# Fitting a nanobody to an acidic, aromatic toxin surface

How do you grip a surface that is both charged and greasy? Carboxylates pay a price for leaving water unless they find polar partners, while tryptophan rings invite nonpolar cover. Our site has both, side by side on a helix. It belongs to a RelE/ParE family toxin of a type II toxin-antitoxin system from Verrucomicrobiota.

The target sequence: MKSKPVVALPEVEADLRAAMAHYASWRPDGAEQLLAKYDETVGWIEWNPDAFPRKHGSIQRAILKQSYYLVYFRQETQRSVVLAVLDGRRDPQEIQGLLKARR

The starting nanobody: QVQLVESGGGLVQAGGSLRLSCAASGSISDFRIIGWYRQAPGKERELVAAILTSGSTRYADSVKGRFTISRDNAKNTVYLQMNSLKPEDTAVYYCNFREKGNVLRLEPPPEYWGKGTPVTVSS

Modelled complex:
């Protein structure tokens, strides 16, 4: 196994800002906590992307630890691409449609 | 700009221990992940152990329970403590460092590799 660098689609910026705003509404340091969880998860995706289960065809899913947020990514030969960071409590069909549009 | 120098390799008897060091020429507080890899003759380079900025660690199944990765930010150094060594641990060991980039990045941040330190475990 070899690690792969991780990049993100431009749409992921809005996903992260929404998740940060949600966390900030709970506590003063919520945005920073959400970003830290995301960065840690990206680090593990980079280390071993094959450790994460496939949930929508070839699209894999990682869970932001101690949260409801999910990181969806796909692997390419030389990198992994984060497609979305979503609240996992959303309607599964809505999530599937969003991932199909970003693919 | 970051240079990585591994040390601590050598010849050791099975059951013995070694501590590998990876010294960085710059601050390692800006990393996303630092890892140890190894490559045995005729084989592909494989993951051994990794540590994140958070301090979280993970290990390959083949070394879990025997190897421990740690860091000393004051010395800009990452260590791999290798205990209960086996002949199959024989390899050149490399450290790898990837910078912590912008979390909203469209390009991967820079990656650095050391030159490697050979480890031979005799039976």
């Amino acid at each position: 196994m070899k690690s792969k660098p991780v990049v993100a689609l431009p749409e992921v910026e809005a996903d992260l800002r929404a998740a940060m705003a949600h966390y900030a509404s709970w506590r003063p340091d919520g945005a920073e906590q959400l970003l830290a969880k995301y960065d840690e998860t990206v680090g593990w995706i980079e280390w071993n992307p094959d450790a994460f289960p496939r949930k929508h065809g070839s699209i894999q899913r990682a869970i932001l630890k101690q949260s409801y947020y999910l990181v969806y990514f796909r692997q390419e030969t030389q990198r992994s691409v984060v497609l979305a960071v979503l609240d996992g409590r959303r309607d599964p069909q809505e999530i599937q449609g969003l991932l199909k549009a970003r693919r | 700009q970051v240079q990585l120098v591994e040390s601590g390799g050598g010849l050791v008897q099975a059951g013995g221990s070694l501590r590998l060091s990876c010294a960085a020429s710059g601050s390692i507080s800006d990393f996303r992940i630092i890892g140890w890899y190894r490559q045995a003759p005729g084989k592909e380079r494989e993951l051994v152990a990794a540590i994140l900025t958070s301090g979280s660690t993970r290990y390959a199944d083949s070394v879990k329970g025997r190897f421990t990765i740690s860091r000393d930010n004051a010395k800009n150094t990452v260590y791999l403590q290798m205990n209960s060594l086996k002949p199959e641990d024989t390899a050149v060991y490399y450290c790898n460092f990837r910078e912590k980039g912008n979390v909203l990045r469209l390009e991967p941040p820079p990656e650095y590799w050391g030159k490697g330190t050979p480890v031979t475990v005799s039976s």

Every structure and binding outcome we discuss is computed, and none has been measured. Numbering runs sequentially along each chain, without an antibody scheme.

At the start, the binder's CDR2 lies against target Trp44 and Trp47, its Arg32 pairs with target Asp39, and its CDR3 reaches the target's N-terminal strand. Each candidate is made from the best design so far, the reference, and compared with it. Replacements are always in the binder.

## 1. Leu104 and Leu106

We begin in CDR3 with L104M and L106I, and computed binding holds level. Methionine, flexible and similar in size to leucine, covers the same target residues, Glu13 and Leu16. Ile106 only grazes target Pro10, where leucine packs. We keep the starting design.

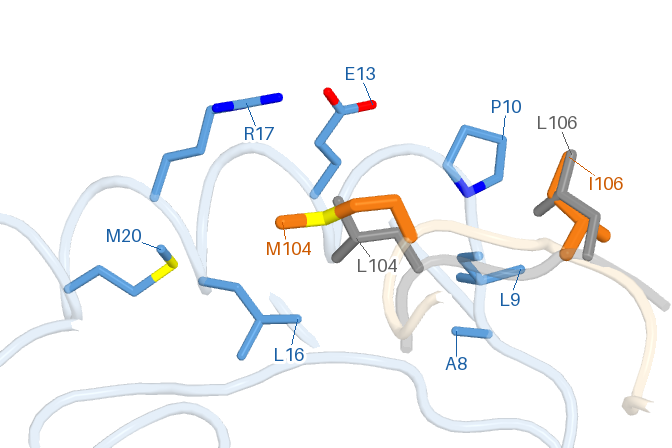
L104M and L106I near target Pro10, Glu13 and Leu16, with old side chains gray, new ones orange and target residues blue. These views use one predicted model apiece and draw its polar contacts as dashes; the text counts only contacts that most of the models share.

## 2. Ile33 and Arg105

With I33V and R105Q, the modelled interface improves. The smaller valine still rests on target Trp47. Arg105's backbone hydrogen bond to target Ala8 gives way to a bond from Gln105 to the backbone of Val6, and binder Lys100 gains a salt bridge with Asp39. Either polar contact might help, though we cannot divide the credit. This becomes the reference.

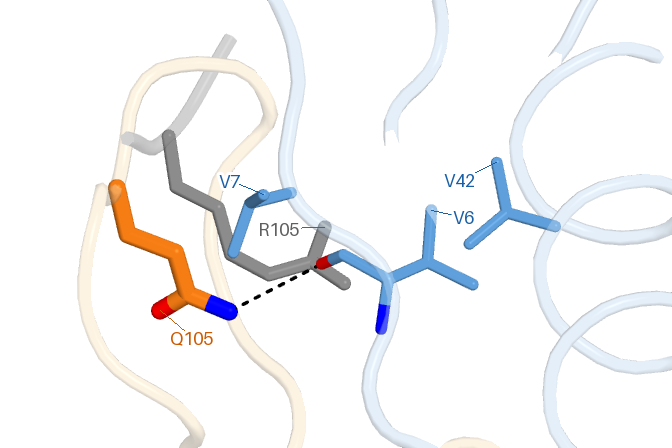
R105Q beside target Val6, Val7 and Val42.

## 3. Ser56 and Tyr59

S56Y and Y59K bring a predicted loss. Ser56's small hydroxyl hydrogen-bonds to target Glu40; tyrosine merely lies against that residue and bonds to target Lys65 instead. Position 59 skims Trp47 either way. Losing the Glu40 bond, along with binder Gln105's bond to Val6, may be the cost.

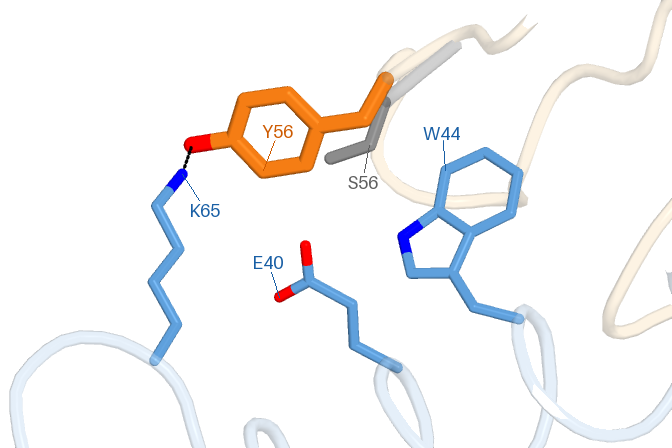
S56Y with target Glu40, Trp44 and Lys65.

## 4. Leu52 and Thr57

Next come L52R and T57I, and computed binding drops sharply. No reliable complex emerges, so we have no new contacts to read. In the reference, Leu52 fits against target Glu40, Gly43 and Trp44, while Thr57 hardly reaches Trp44. A long, charged arginine may fit that patch badly, but Ile57 could also be responsible.

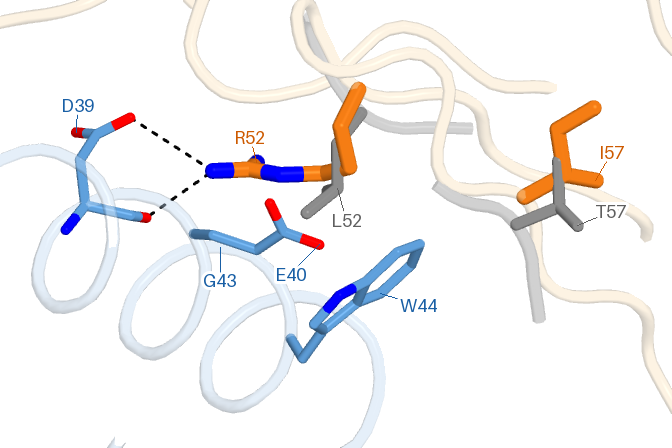
L52R and T57I around target Glu40, Gly43 and Trp44.

## 5. Arg58 and Leu106

The candidate carrying R58I and L106F underperforms badly in silico, again without a dependable binding arrangement. Arg58 had lain along target Trp44 and Trp47, as arginine's flat, charged end often does on aromatic rings, and Leu106 had brushed Val7 and Ala8. Branching at 58 or bulk at 106 might disturb the fit.

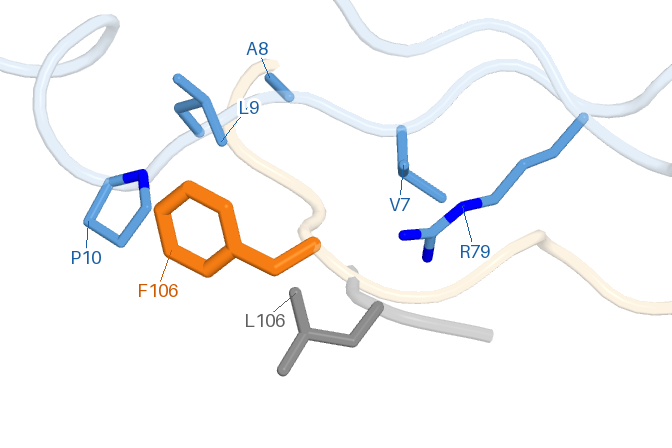
L106F near target Val7, Ala8 and Pro10.

## 6. Arg58 and Arg98

R58G and R98K leave computed binding about where it was. Glycine gives up most of the tryptophan contact. Lys98 stays against target Glu46 without arginine's salt bridge and hydrogen-bonds to Ser3. Binder Ser54 picks up a bond to Glu40, while Lys100 loses its pairing with Asp39. Arg58 appears dispensable here, but the reference stands.

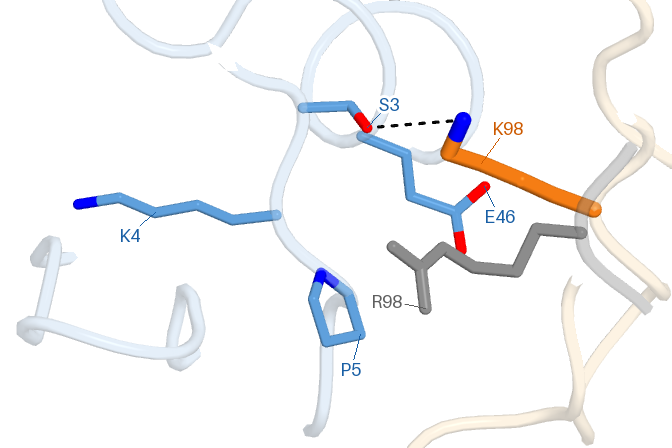
R98K among target Ser3, Pro5 and Glu46.

## 7. Lys100 and Pro109

K100R with P109T yields a predicted gain. The contacts do not explain it: Arg100 only approaches target Asp39, where lysine made a salt bridge, Thr109 lightly touches Pro5 and Glu46, and binder Arg98 loses its bridge to Glu46. Removing proline might let CDR3 settle differently. We carry both replacements into the new reference.

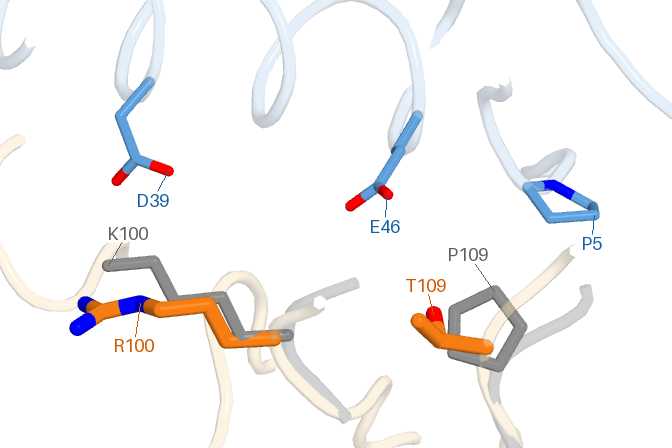
K100R and P109T with target Pro5, Asp39 and Glu46.

## 8. Arg58 and Tyr59

After R58Q and Y59P, the modelled interface deteriorates. Gln58 retains target Trp44 but lets go of Trp47, and Pro59 makes no lasting contact where tyrosine had a faint one. Binder Arg98's bridge to Glu46 returns nonetheless. Since glycine was tolerated at 58, we may suspect proline, whose ring constrains the backbone and removes a hydrogen-bond donor.

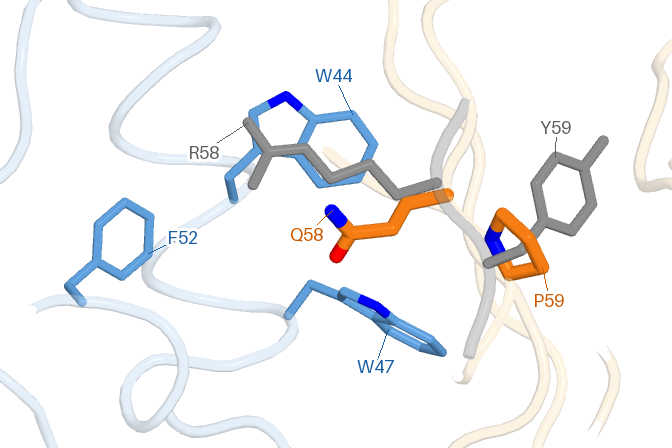
R58Q and Y59P beside target Trp44, Trp47 and Phe52.

## 9. Arg58 and Leu106, with aromatic rings

R58F and L106Y produce a large predicted loss. Phe58 still covers both target tryptophans, and Tyr106 adds Ala8 to leucine's contact with Pro10, so no missing contact accounts for it. Notice that both candidates with an aromatic ring at 106 have fared very poorly, although both also change 58.

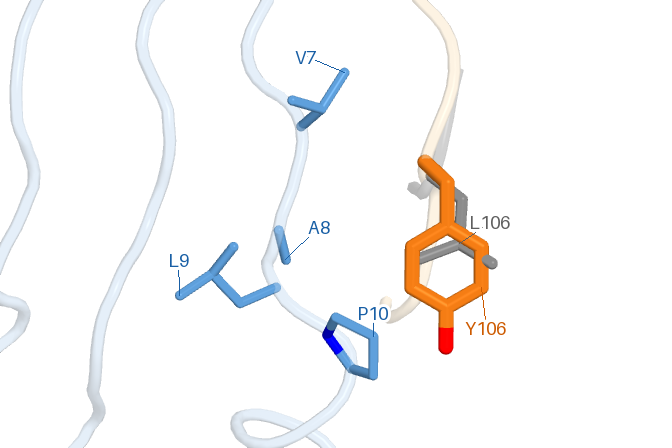
L106Y along target Val7, Ala8 and Pro10.

## 10. Val33 and Val103

Now take V33L and V103T: computed binding hardly moves. Leu33 keeps target Trp47 and trades Gly43 for Glu46. Thr103, shaped like valine but with a hydroxyl replacing a methyl, sits more loosely on target Leu35 and Tyr38 and forms no hydrogen bond. Neither is adopted.

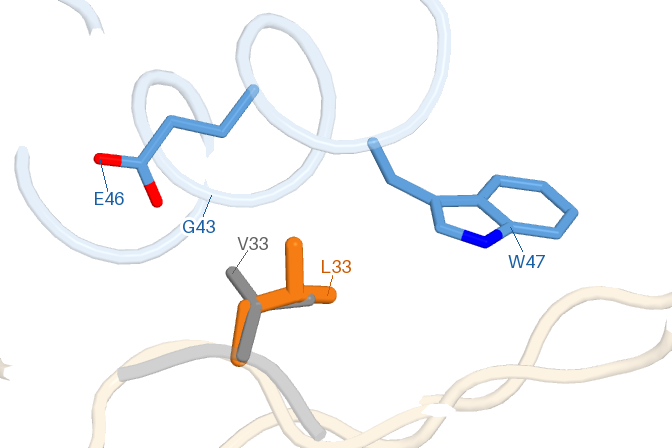
V33L next to target Gly43, Glu46 and Trp47.

## 11. Arg58 and Leu106, with glycine and glutamine

R58G and L106Q perform on a par with the reference in silico. Gln106 packs against target Pro10 as leucine does, so a polar side chain seems acceptable there. Gly58 again nearly abandons the tryptophans, and again binder Ser54 bonds to Glu40, which may compensate. Binder Arg98 also regains Glu46 as a salt-bridge partner. The reference stays.

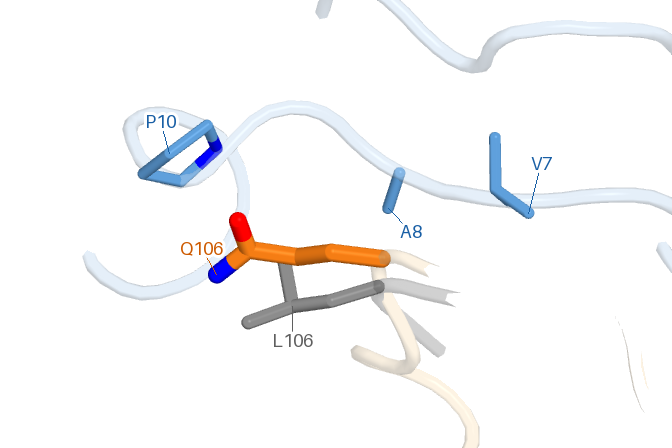
L106Q by target Val7, Ala8 and Pro10.

## 12. Arg58 and Leu106, with tryptophan and isoleucine

With R58W and L106I, computed binding goes down. Trp58 keeps contact with target Trp44 and Trp47, while Ile106 slips off Pro10 and just reaches Val7 and Arg79. Ile106 was tolerated in our first candidate, so suspicion leans toward Trp58. Matching target rings with more rings has brought no predicted reward.

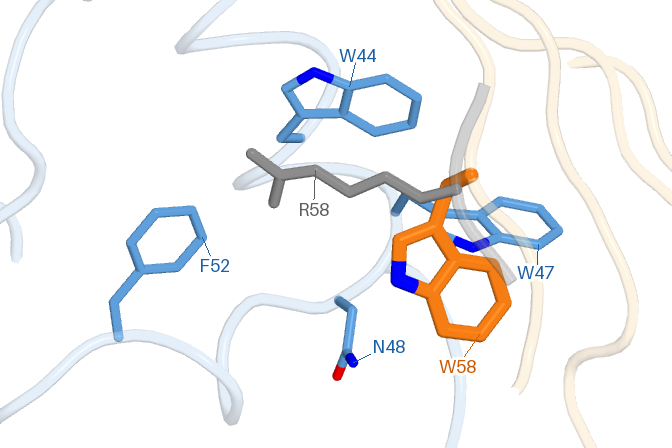
R58W against target Trp44, Trp47 and Asn48.

## 13. Ala50 and Thr53

A50N and T53I cause a steep predicted loss, and the model cannot place the binder with confidence. In the reference, Ala50's methyl sits against target Trp47 and Thr53 lies at the edge of Asp39. A larger, polar asparagine could crowd the ring, or isoleucine could be unwelcome beside the carboxylate.

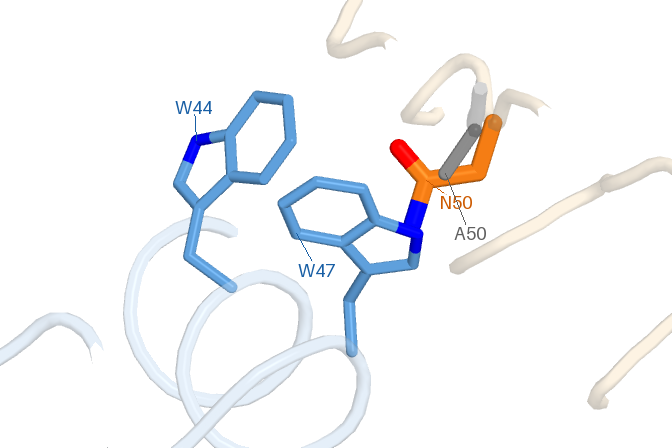
A50N facing target Trp44 and Trp47.

## 14. Arg32 and Tyr59

Given R32T and Y59W, the modelled interface deteriorates severely. Arg32 forms salt bridges with target Asp39 and Glu46 and lies across Val42 and Gly43 between them. Short, neutral threonine loses the bridges and scarcely meets the helix. Trp59 remains as peripheral to Trp47 as tyrosine, which points toward position 32.

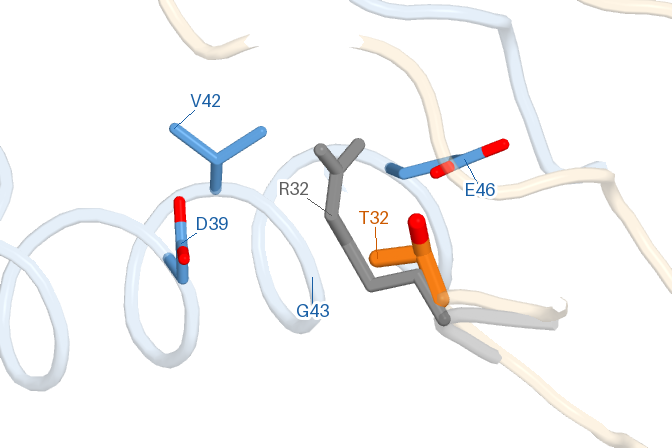
R32T over target Asp39, Val42, Gly43 and Glu46.

## 15. Leu52 and Gln105

L52G and Q105I give no clear predicted gain or loss. Gly52 surrenders most of leucine's packing, and Ile105 loses glutamine's hydrogen bonds to target Val6, Ala8 and Glu46. Meanwhile binder Val33 moves onto Trp44 and Tyr37 onto Trp47, perhaps making up the difference. Position 52 apparently tolerates shrinking, but we keep the reference.

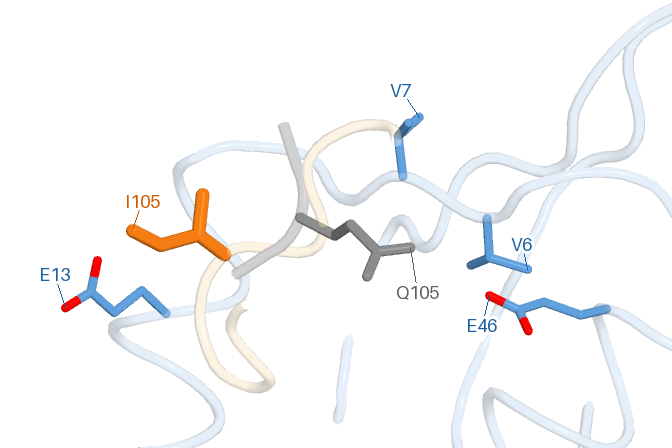
Q105I near target Val6, Glu13 and Glu46.

## 16. Arg32 and Tyr59, with alanine and arginine

Computed binding under R32A and Y59R falls a long way. Ala32 retains only a trace of contact with target Glu46, and Arg59 finds no stable partner. Binder Gln105 also loses its bond to Val6. Moving the positive charge elsewhere does not seem to substitute for placing it between the acids.

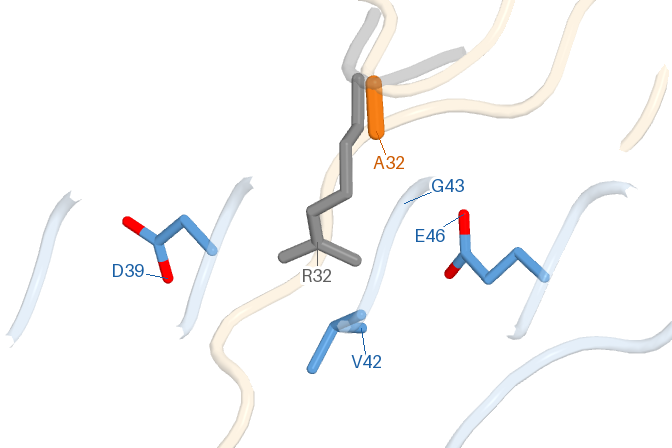
R32A with target Asp39, Gly43 and Glu46.

## 17. Arg32 and Thr57

R32T, now paired with T57F, underperforms by a wide margin in silico. Thr32 again forfeits the bridges to target Asp39 and Glu46, while Phe57, like threonine, only skirts Trp44. Tyr59 is intact this time, so the loss of Arg32 is the common thread and our likeliest explanation.

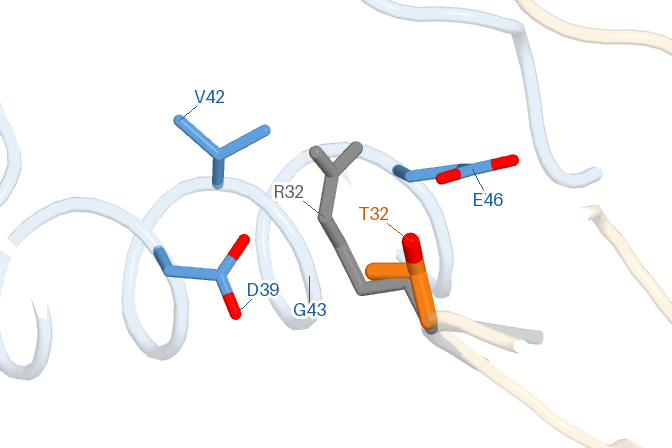
R32T beside target Asp39, Val42 and Glu46.

## 18. Gln105 and Thr109

Q105R and T109A leave the modelled interface about as good as before. Arg105 exchanges glutamine's hydrogen bonds for a salt bridge with target Glu13, and Ala109 loses threonine's light contacts. The loop rearranges, with binder Leu104 shifting from Glu13 to Leu35. It looks like an even trade, and the reference is unchanged.

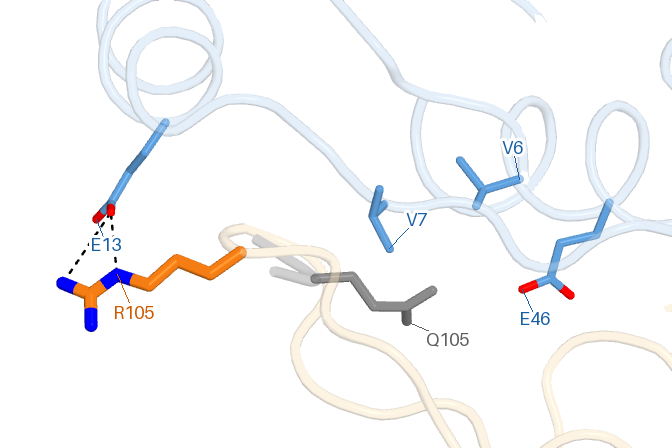
Q105R among target Val6, Glu13 and Glu46.

## 19. Val103 and Gln105

Combine V103T with Q105R, and computed binding goes up. Arg105 again pairs with target Glu13, and Leu104 again moves to Leu35. Thr103 now keeps valine's packing on Leu35 and Tyr38 while hydrogen-bonding to Asp39. Binder Arg98 takes over the Glu46 bridge from Arg32.

Each replacement gave no gain with a different partner, so they may cooperate, the shifted loop bringing the hydroxyl within reach of Asp39. We keep both.

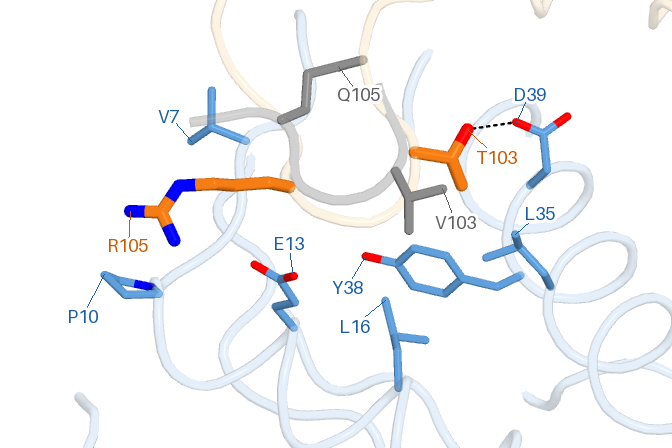
V103T and Q105R with target Glu13, Leu35, Tyr38 and Asp39.

## What this target wants

That last candidate is the best overall, with a confidently modelled interface and computed binding far above the start. It carries I33V, K100R, V103T and P109T, with position 105 back to arginine.

Its sequence: QVQLVESGGGLVQAGGSLRLSCAASGSISDFRVIGWYRQAPGKERELVAAILTSGSTRYADSVKGRFTISRDNAKNTVYLQMNSLKPEDTAVYYCNFRERGNTLRLEPTPEYWGKGTPVTVSS

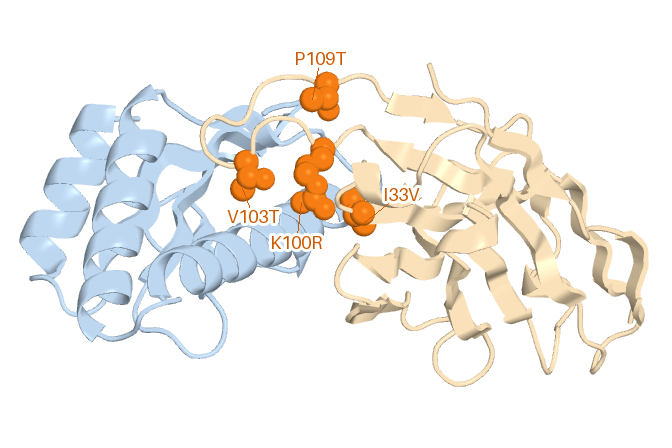
The whole final complex, with the target pale blue, the binder pale orange and side chains that differ from the start as orange spheres.

The predictions favor long, positive side chains aimed at the target's acids. Arg32 has the strongest case, pairing with Asp39 and covering Val42 and Gly43. In the final model, binder Arg100 also meets Asp39, Arg98 meets Glu46 and Arg105 meets Glu13. Small hydroxyls complete the pattern: binder Ser56 bonds to Glu40 and Thr103 to Asp39.

For nonpolar contact, the models favor modest aliphatic side chains. Binder Leu47, Ala50 and Leu52 cover the region around Trp44 and Trp47, with Arg58 alongside, although glycine is tolerated at 52 or 58. Binder Leu104 rests on Leu16 and Leu35, and Leu106 packs along the N-terminal strand, bonding backbone to backbone with Ala8.

The predictions argue against shortening Arg32, adding aromatic rings at 56, 58 or 106, and enlarging 50 or 52. Every candidate that alters Thr57 or Tyr59 also loses in silico, despite their faint contacts. Because replacements come in pairs, these warnings remain inferences, firmest for Arg32.